A nanobody against a Paenibacillaceae PilZ domain-containing protein

A histidine, able both to hydrogen bond and to lie against other rings, sits on a strand of the target, a PilZ domain-containing protein from Paenibacillaceae. Our starting nanobody meets it with CDR3. Every structure and binding effect described here is predicted by computation, not measured.

Target: MINTRRTEPFRYSLNPPIAASLEIVSIDGQALPLKPAQIELIDISKSGCRVRTELNLHASSHVIRVLLHVRLSDENRTFSGEIRWQRELEPPNHHYGLHLELNDEEKEALNVELRGMAASRRIIVK

Starting nanobody: QVQLQESGGGLVQAGSSLRLACAATGSISSNAVFGWYRQAPGKQRGMVAIITSGGRAIYADSVKGRFTISRDNAKNTVYLQMNSLKPEDTATYYCHARNYIRLSEVYEFIDYWGQGTQVTVSS

The predicted pose of the binder on its target:
């Protein structure tokens, strides 16, 4: 029997949202000396996440590469990634979809951590 | 407290290669990000490459495909392999480490810089 309704990827809602830091490394290939922003992590999967902040990055017009610093359960993690989209969902907040750059081993480690959090009822699978 | 010591700079001809090394000592956080930055006379210091604790690298466009950053966690050393060097790569190269410290629900960061090593590429 093939279960097609959850083929890829599971996405976990974080309730409450988890405090994290978003560091902009480059915009359109230009390295910029920007301070990391304090942001909230709203949901996450092994390949991406959604974050919320009042900071407007104008991401629809730019290629923005980032580092995401977060503690999901018991250790601090740093993910590299790229902003894929921006939406204004809860003014004055902006939501950003991030692609996370993970190899297969890193994806599995993240997936194991997220499943453990869901099993302990710390987060919700959607 | 973190101390960074660069080595491997020098004077080379265009098209040559150099390998920079940065030895780190002290209290390095598990999520520390290391990098190489450079500053030419009259210019602001700019990012060349950074590498996460997981080994993911991000490069400035001007060095992509020519430079490779790496780290050896056993030696607490970060390297920059610089190939196909151009006169435009002439600069003082600085090793950088950023420690991230979580204070309650806020991340703070502390920057550490090396003294710099000169790279000069003649035409």
């Amino acid at each position: 029997m093939i279960n097609t309704r959850r083929t890829e990827p599971f996405r976990y809602s974080l309730n409450p949202p988890i405090a994290a830091s978003l560091e902009i490394v480059s915009i359109d290939g230009q390295a910029l000396p920007l301070k990391p922003a304090q942001i909230e992590l709203i949901d996450i999967s092994k390949s991406g996440c959604r974050v919320r902040t009042e900071l407007n990055l104008h991401a629809s017009s730019h290629v923005i590469r980032v580092l995401l610093h977060v503690r999901l359960s018991d250790e601090n993690r740093t993910f590299s990634g790229e902003i894929r989209w921006q939406r204004e969902l809860e003014p004055p907040n902006h939501h950003y979809g991030l692609h996370l750059e993970l190899n297969d081993e890193e994806k599995e480690a993240l997936n194991v951590e997220l499943r453990g959090m869901a099993a302990s009822r710390r987060i919700i699978v959607k | 407290q973190v101390q960074l010591q660069e080595s491997g700079g020098g004077l080379v001809q265009a098209g040559s290669s150099l390998r920079l090394a940065c030895a780190a000592t002290g209290s390095i956080s598990s999520n520390a990000v290391f990098g190489w930055y450079r500053q030419a006379p009259g210019k602001q210091r700019g990012m060349v490459a950074i590498i996460t604790s997981g080994g993911r690298a991000i490069y400035a466009d001007s060095v992509k495909g020519r430079f490779t950053i790496s780290r050896d966690n056993a030696k607490n050393t970060v390297y920059l392999q610089m190939n196909s060097l151009k006169p435009e790569d002439t600069a003082t190269y600085y090793c950088h480490a950023r420690n991230y410290i979580r204070l309650s629900e806020v991340y703070e960061f502390i920057d550490y810089w090396g003294q710099g090593t000169q790279v000069t590429v003649s035409s």

Numbering runs sequentially along each chain, without an antibody scheme, making that histidine target H69. Substitutions are always in the nanobody. Each design modifies the baseline, the best design so far, and is compared with it.

Problem. Design 1 combines V33Y in CDR1 with Y100R, E105I and Y107F in CDR3. V33 touches target L67, and E105 grazes A19. Y100 hydrogen bonds to target E23 and H69, while Y107 lies across A20, S21, H69 and V70 and hydrogen bonds to Q38, R71 and N76. What happens?

Solution. Predicted binding is weaker, with no reliable placement on the target. Lost tyrosine hydroxyls may matter, but the substitutions cannot be judged separately.

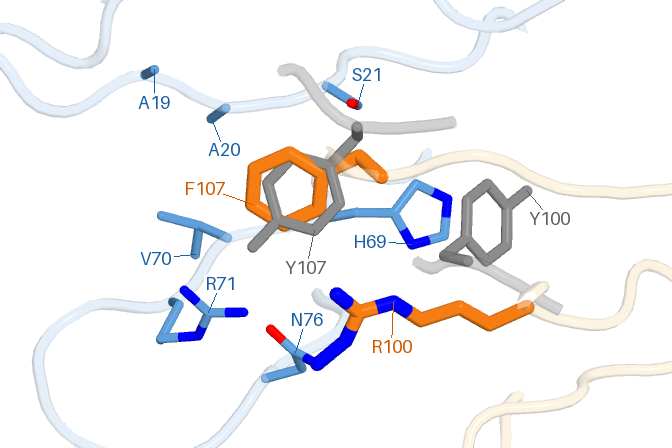
Y107F and Y100R near target S21, H69 and N76, with old side chains gray, new ones orange and target residues blue. Only one of the repeated predictions is pictured each time, with dashes for its possible hydrogen bonds; only those that persist from model to model count as bonds in the text.

Problem. Design 2 carries N31D, R56P, I58T and Y107I. N31 in CDR1 touches target N76. In CDR2, R56 forms a salt bridge with target E106 and I58 rests on V25. How does it fare without these and Y107's ring?

Solution. It is less likely to bind, by the model, and its position is uncertain. Several contacts are disturbed together, leaving the cause open.

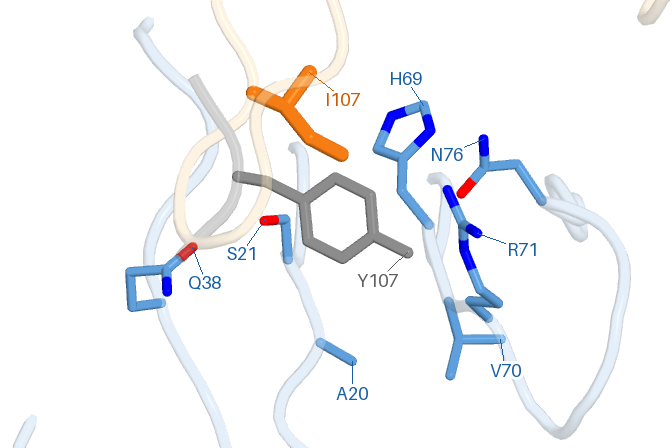
Y107I with target A20, S21, H69 and V70.

Problem. Design 3 makes R102E and E105D in CDR3. R102 hydrogen bonds to the backbone of target R71 despite their like charges, and E105 brushes A19. What does reversing the charge at 102 while shortening 105 do?

Solution. The pair is predicted to diminish binding, and no dependable complex emerges. Perhaps arginine's backbone bond outweighs the repulsion, though E105D could also be responsible.

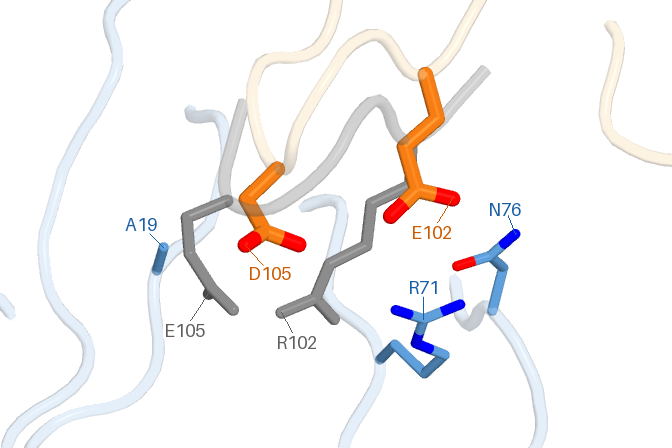
R102E and E105D near target A19, R71 and N76.

Problem. Design 4 makes V106Y in CDR3, where valine only skims target Q38. What does a larger side chain do?

Solution. It is predicted to be harmless, scoring no real advantage, so the baseline stays. Tyrosine also just skims target Q38, suggesting a position at the interface's edge.

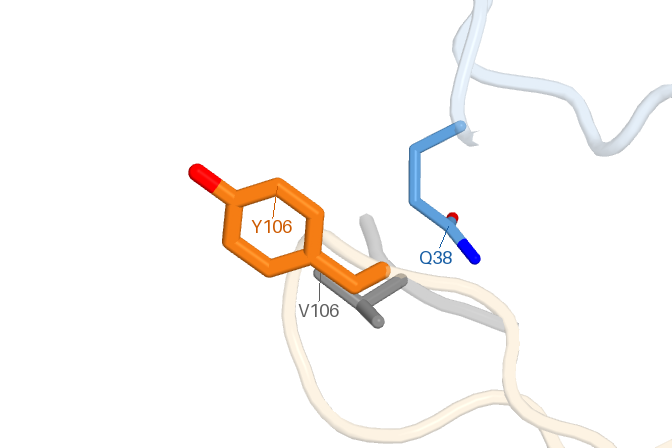
V106Y beside target Q38.

Problem. Design 5 makes Y100D, replacing the ring that rests on target H69 and hydrogen bonds to it and E23. How does aspartate compare?

Solution. It comes out behind in the prediction, without a settled binding position. Aspartate lacks the ring's surface and probably brings negative charge near target E23.

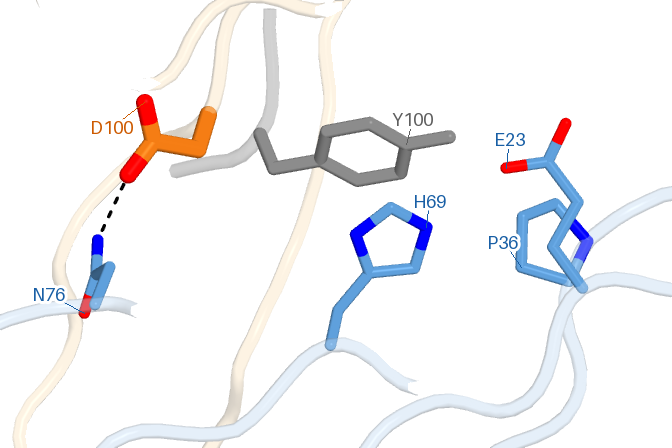
Y100D with target E23, P36 and H69.

Problem. Design 6 makes R98T in CDR3, where arginine forms a salt bridge with target E23. What follows?

Solution. The substitution is predicted to be harmful, and the complex becomes uncertain. Short, neutral threonine cannot form that bridge, the likely reason.

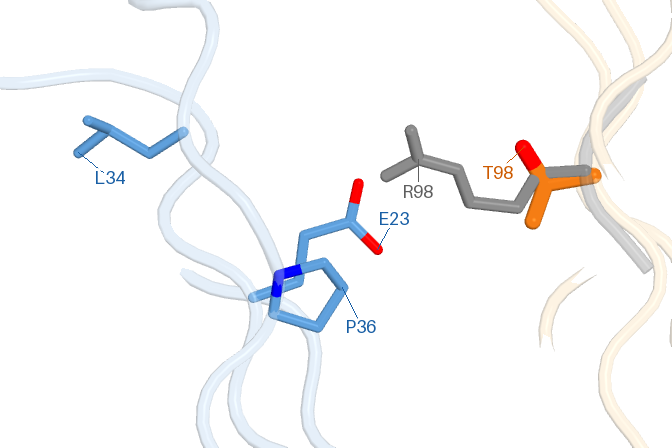
R98T overlaid on the baseline pose, near target E23, L34 and P36.

Problem. Design 7 joins R56N, R98A, Y100L and F109L. The arginines pair with target E106 and E23 respectively, Y100 meets H69, and F109 in CDR3 leans on K35 and P36. Which way does it go?

Solution. By the model, it is less likely to bind and has no trustworthy placement. Losing the charge at 98 echoes design 6, but the others may contribute.

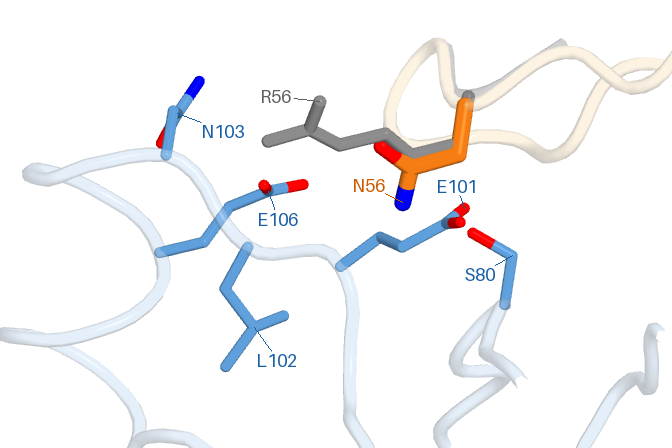
R56N overlaid on the baseline pose, near target E101, N103 and E106.

Problem. Design 8 makes I50K in CDR2. Isoleucine sits against target V25 and L67. How does lysine do?

Solution. Predicted binding weakens, with no clear docking position. Burying a charge against these hydrophobic side chains is probably costly.

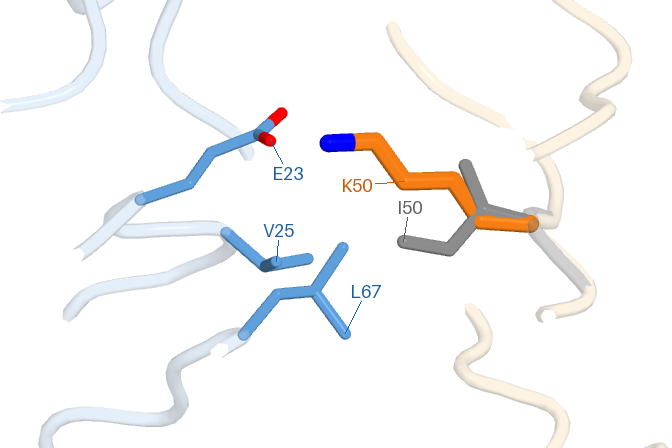
I50K overlaid on the baseline pose, near target E23, V25 and L67.

Problem. Design 9 makes Y100R alone. Tyrosine hydrogen bonds to target H69 and the acidic E23. What does a positive charge do here?

Solution. It too is predicted to diminish binding, leaving the complex unresolved. Since either charge fares poorly, the aromatic ring may be what counts.

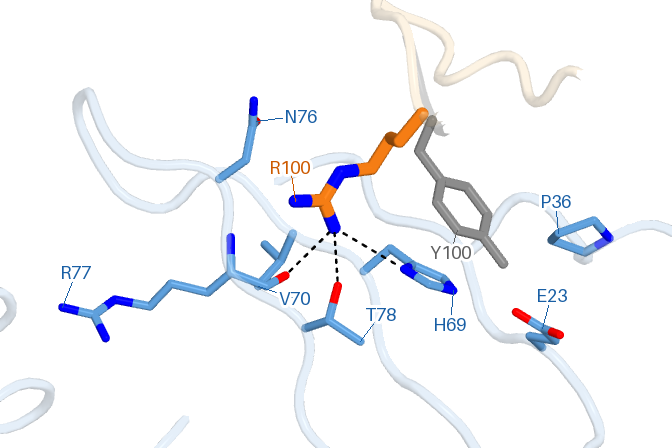
Y100R with target E23, H69, N76 and T78.

Problem. Design 10 pairs Y100R with Y107V, replacing both tyrosines that touch target H69. What is the result?

Solution. This design falls behind in the prediction and cannot be placed reliably. Y100R does that alone, so valine's own effect is unknown.

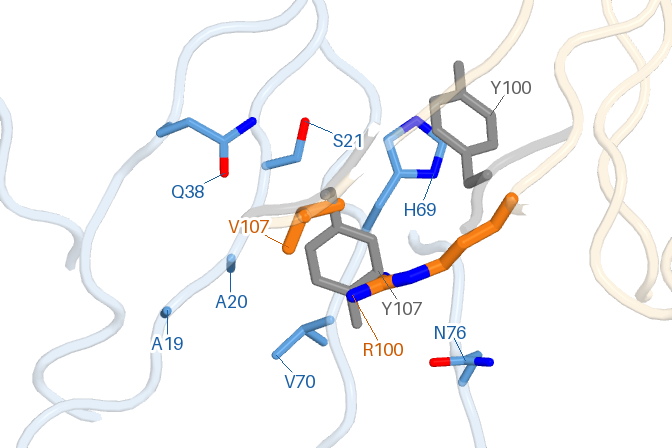
Y107V and Y100R near target A20, S21, H69 and V70.

Problem. Design 11 makes T52I in CDR2, where threonine scarcely reaches target L67 and T78. What does isoleucine change?

Solution. It is predicted to boost binding greatly and becomes the baseline. Isoleucine now nestles against both target residues, probably because its larger, nonpolar side chain fills space beside the leucine. Elsewhere, nanobody R98 gains contact with target P36, while R56 leaves L102 and N103.

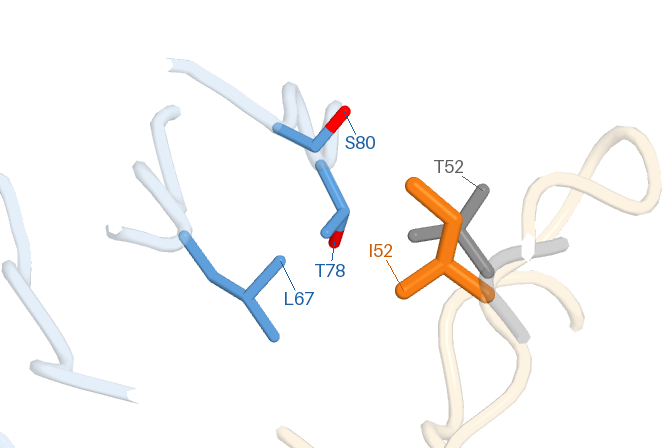
T52I with target L67, T78 and S80.

Problem. Design 12 combines I52D and Y100T. I52 rests on target L67 and T78, and Y100 on H69. How do small polar replacements fare?

Solution. Predicted binding is far weaker, and no convincing complex forms. A charge beside target L67 and the missing ring are both plausible causes.

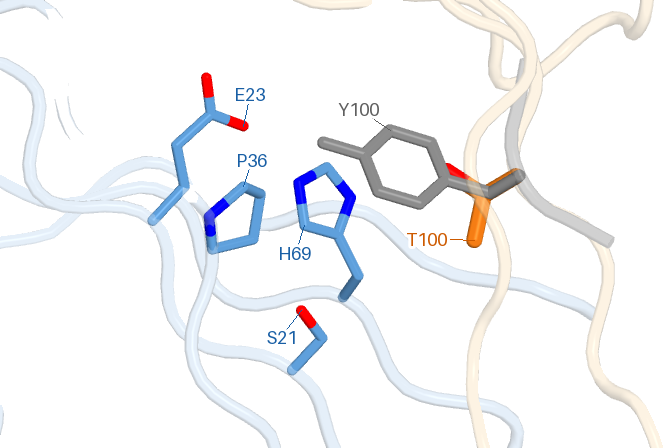
Y100T near target S21, E23 and H69.

Problem. Design 13 combines I58N and Y100W. In this baseline, I58 touches target S80, while Y100 still hydrogen bonds to E23 and H69. What happens?

Solution. It comes out far ahead in the prediction, and both substitutions enter the baseline. W100 hydrogen bonds to target H69 and T78 and spreads over H69, V70, N76 and R77, giving up the E23 bond. N58 touches target V25 and hydrogen bonds to R65 and S80. A broader ring and an amide suited to polar neighbours may both help, but neither is isolated.

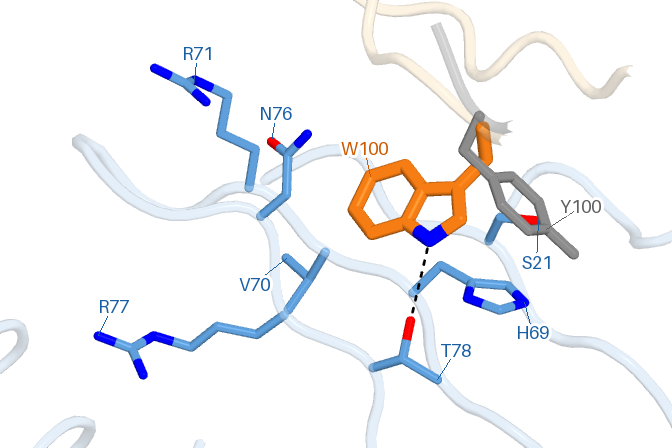
Y100W with target H69, V70, N76, R77 and T78.

Problem. Design 14 carries N31S, R56A, R98K and I101W. N31 hydrogen bonds to the backbone of target N76, R56 contacts S80 and E101, and R98 touches P36 and pairs with E23. I101 in CDR3 has no steady partner. How does this set compare?

Solution. Together they are predicted to be helpful, and all join the baseline. K98 keeps the bridge to target E23, and S31 still touches N76. A56 and W101 make only glancing contact. Nanobody I52 gains target S80, and G54's backbone hydrogen bonds to N103. Trimming R56 may let CDR2 settle closer, though credit cannot be assigned.

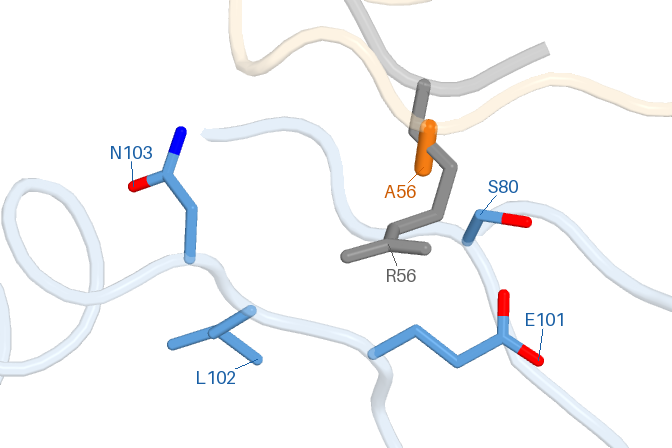
R56A with target S80, E101 and N103.

Problem. Design 15 makes I50L, G54N, Y107I and F109M. I50 touches target V25 and L67, and G54 bonds to N103. Y107 covers target A19, A20, S21 and V70 and bonds to the A19 and R71 backbones, while F109 meets S21, P36 and H69. What follows?

Solution. It is much less likely to bind, by the model. L50 keeps its partners, and N54 trades target N103 for E106. I107 gains a backbone bond to target Q38 but loses A19, V70 and R71, and M109 loses S21. Reduced aromatic coverage is a plausible, unisolated cause.

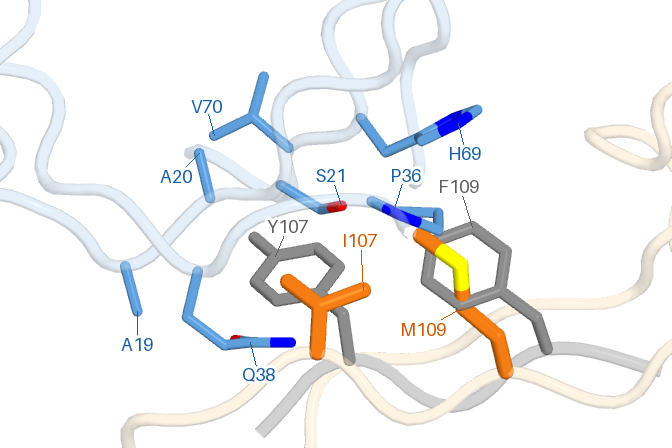
Y107I and F109M near target A19, S21, P36, H69 and V70.

Problem. Design 16 makes W100L. Tryptophan lies over target H69, V70, N76 and R77 and hydrogen bonds to H69 and T78. How does leucine compare?

Solution. It is predicted to be very harmful, leaving no credible placement. Leucine lacks both a flat ring and a side-chain hydrogen bond donor, so hydrophobicity alone seems insufficient.

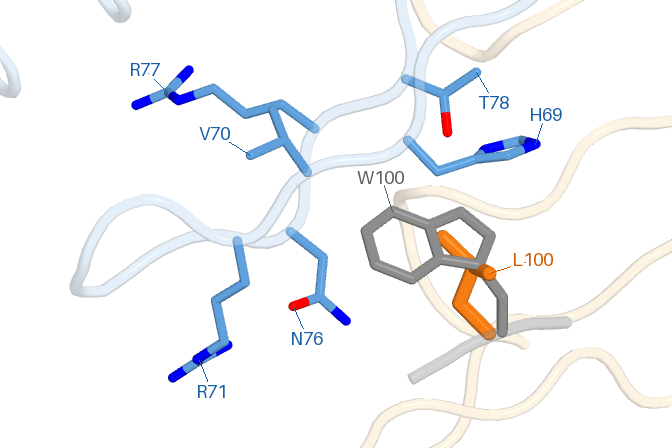
W100L overlaid on the baseline pose, near target H69, N76 and T78.

The overall best is design 14, carrying N31S, T52I, R56A, I58N, R98K, Y100W and I101W. Its interface is modelled with confidence, and predicted binding is far stronger than at the start.

Final nanobody: QVQLQESGGGLVQAGSSLRLACAATGSISSSAVFGWYRQAPGKQRGMVAIIISGGAANYADSVKGRFTISRDNAKNTVYLQMNSLKPEDTATYYCHAKNWWRLSEVYEFIDYWGQGTQVTVSS

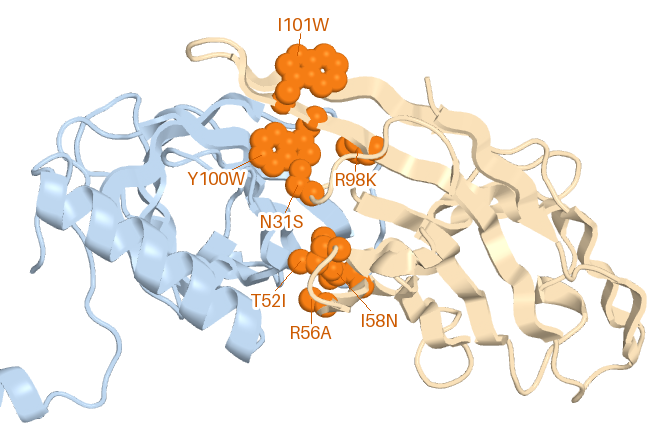
The final complex, with target pale blue, nanobody pale orange and side chains that differ from the start as orange spheres.

Against this target, the predictions favor a hydrogen-bonding aromatic at nanobody position 100 beside target H69, with tryptophan in the best design. They favor isoleucine at 50 and 52 against the patch around target L67, and arginine or lysine at 98 for target E23. On less direct evidence, they favor asparagine at 58 for target R65 and S80, and keeping R102, Y107 and F109 in CDR3. Position 106 tolerates tyrosine, and a long side chain at 56 appears dispensable. They disfavor charge against the hydrophobic patch, a neutral residue at 98, and losing the ring at 100.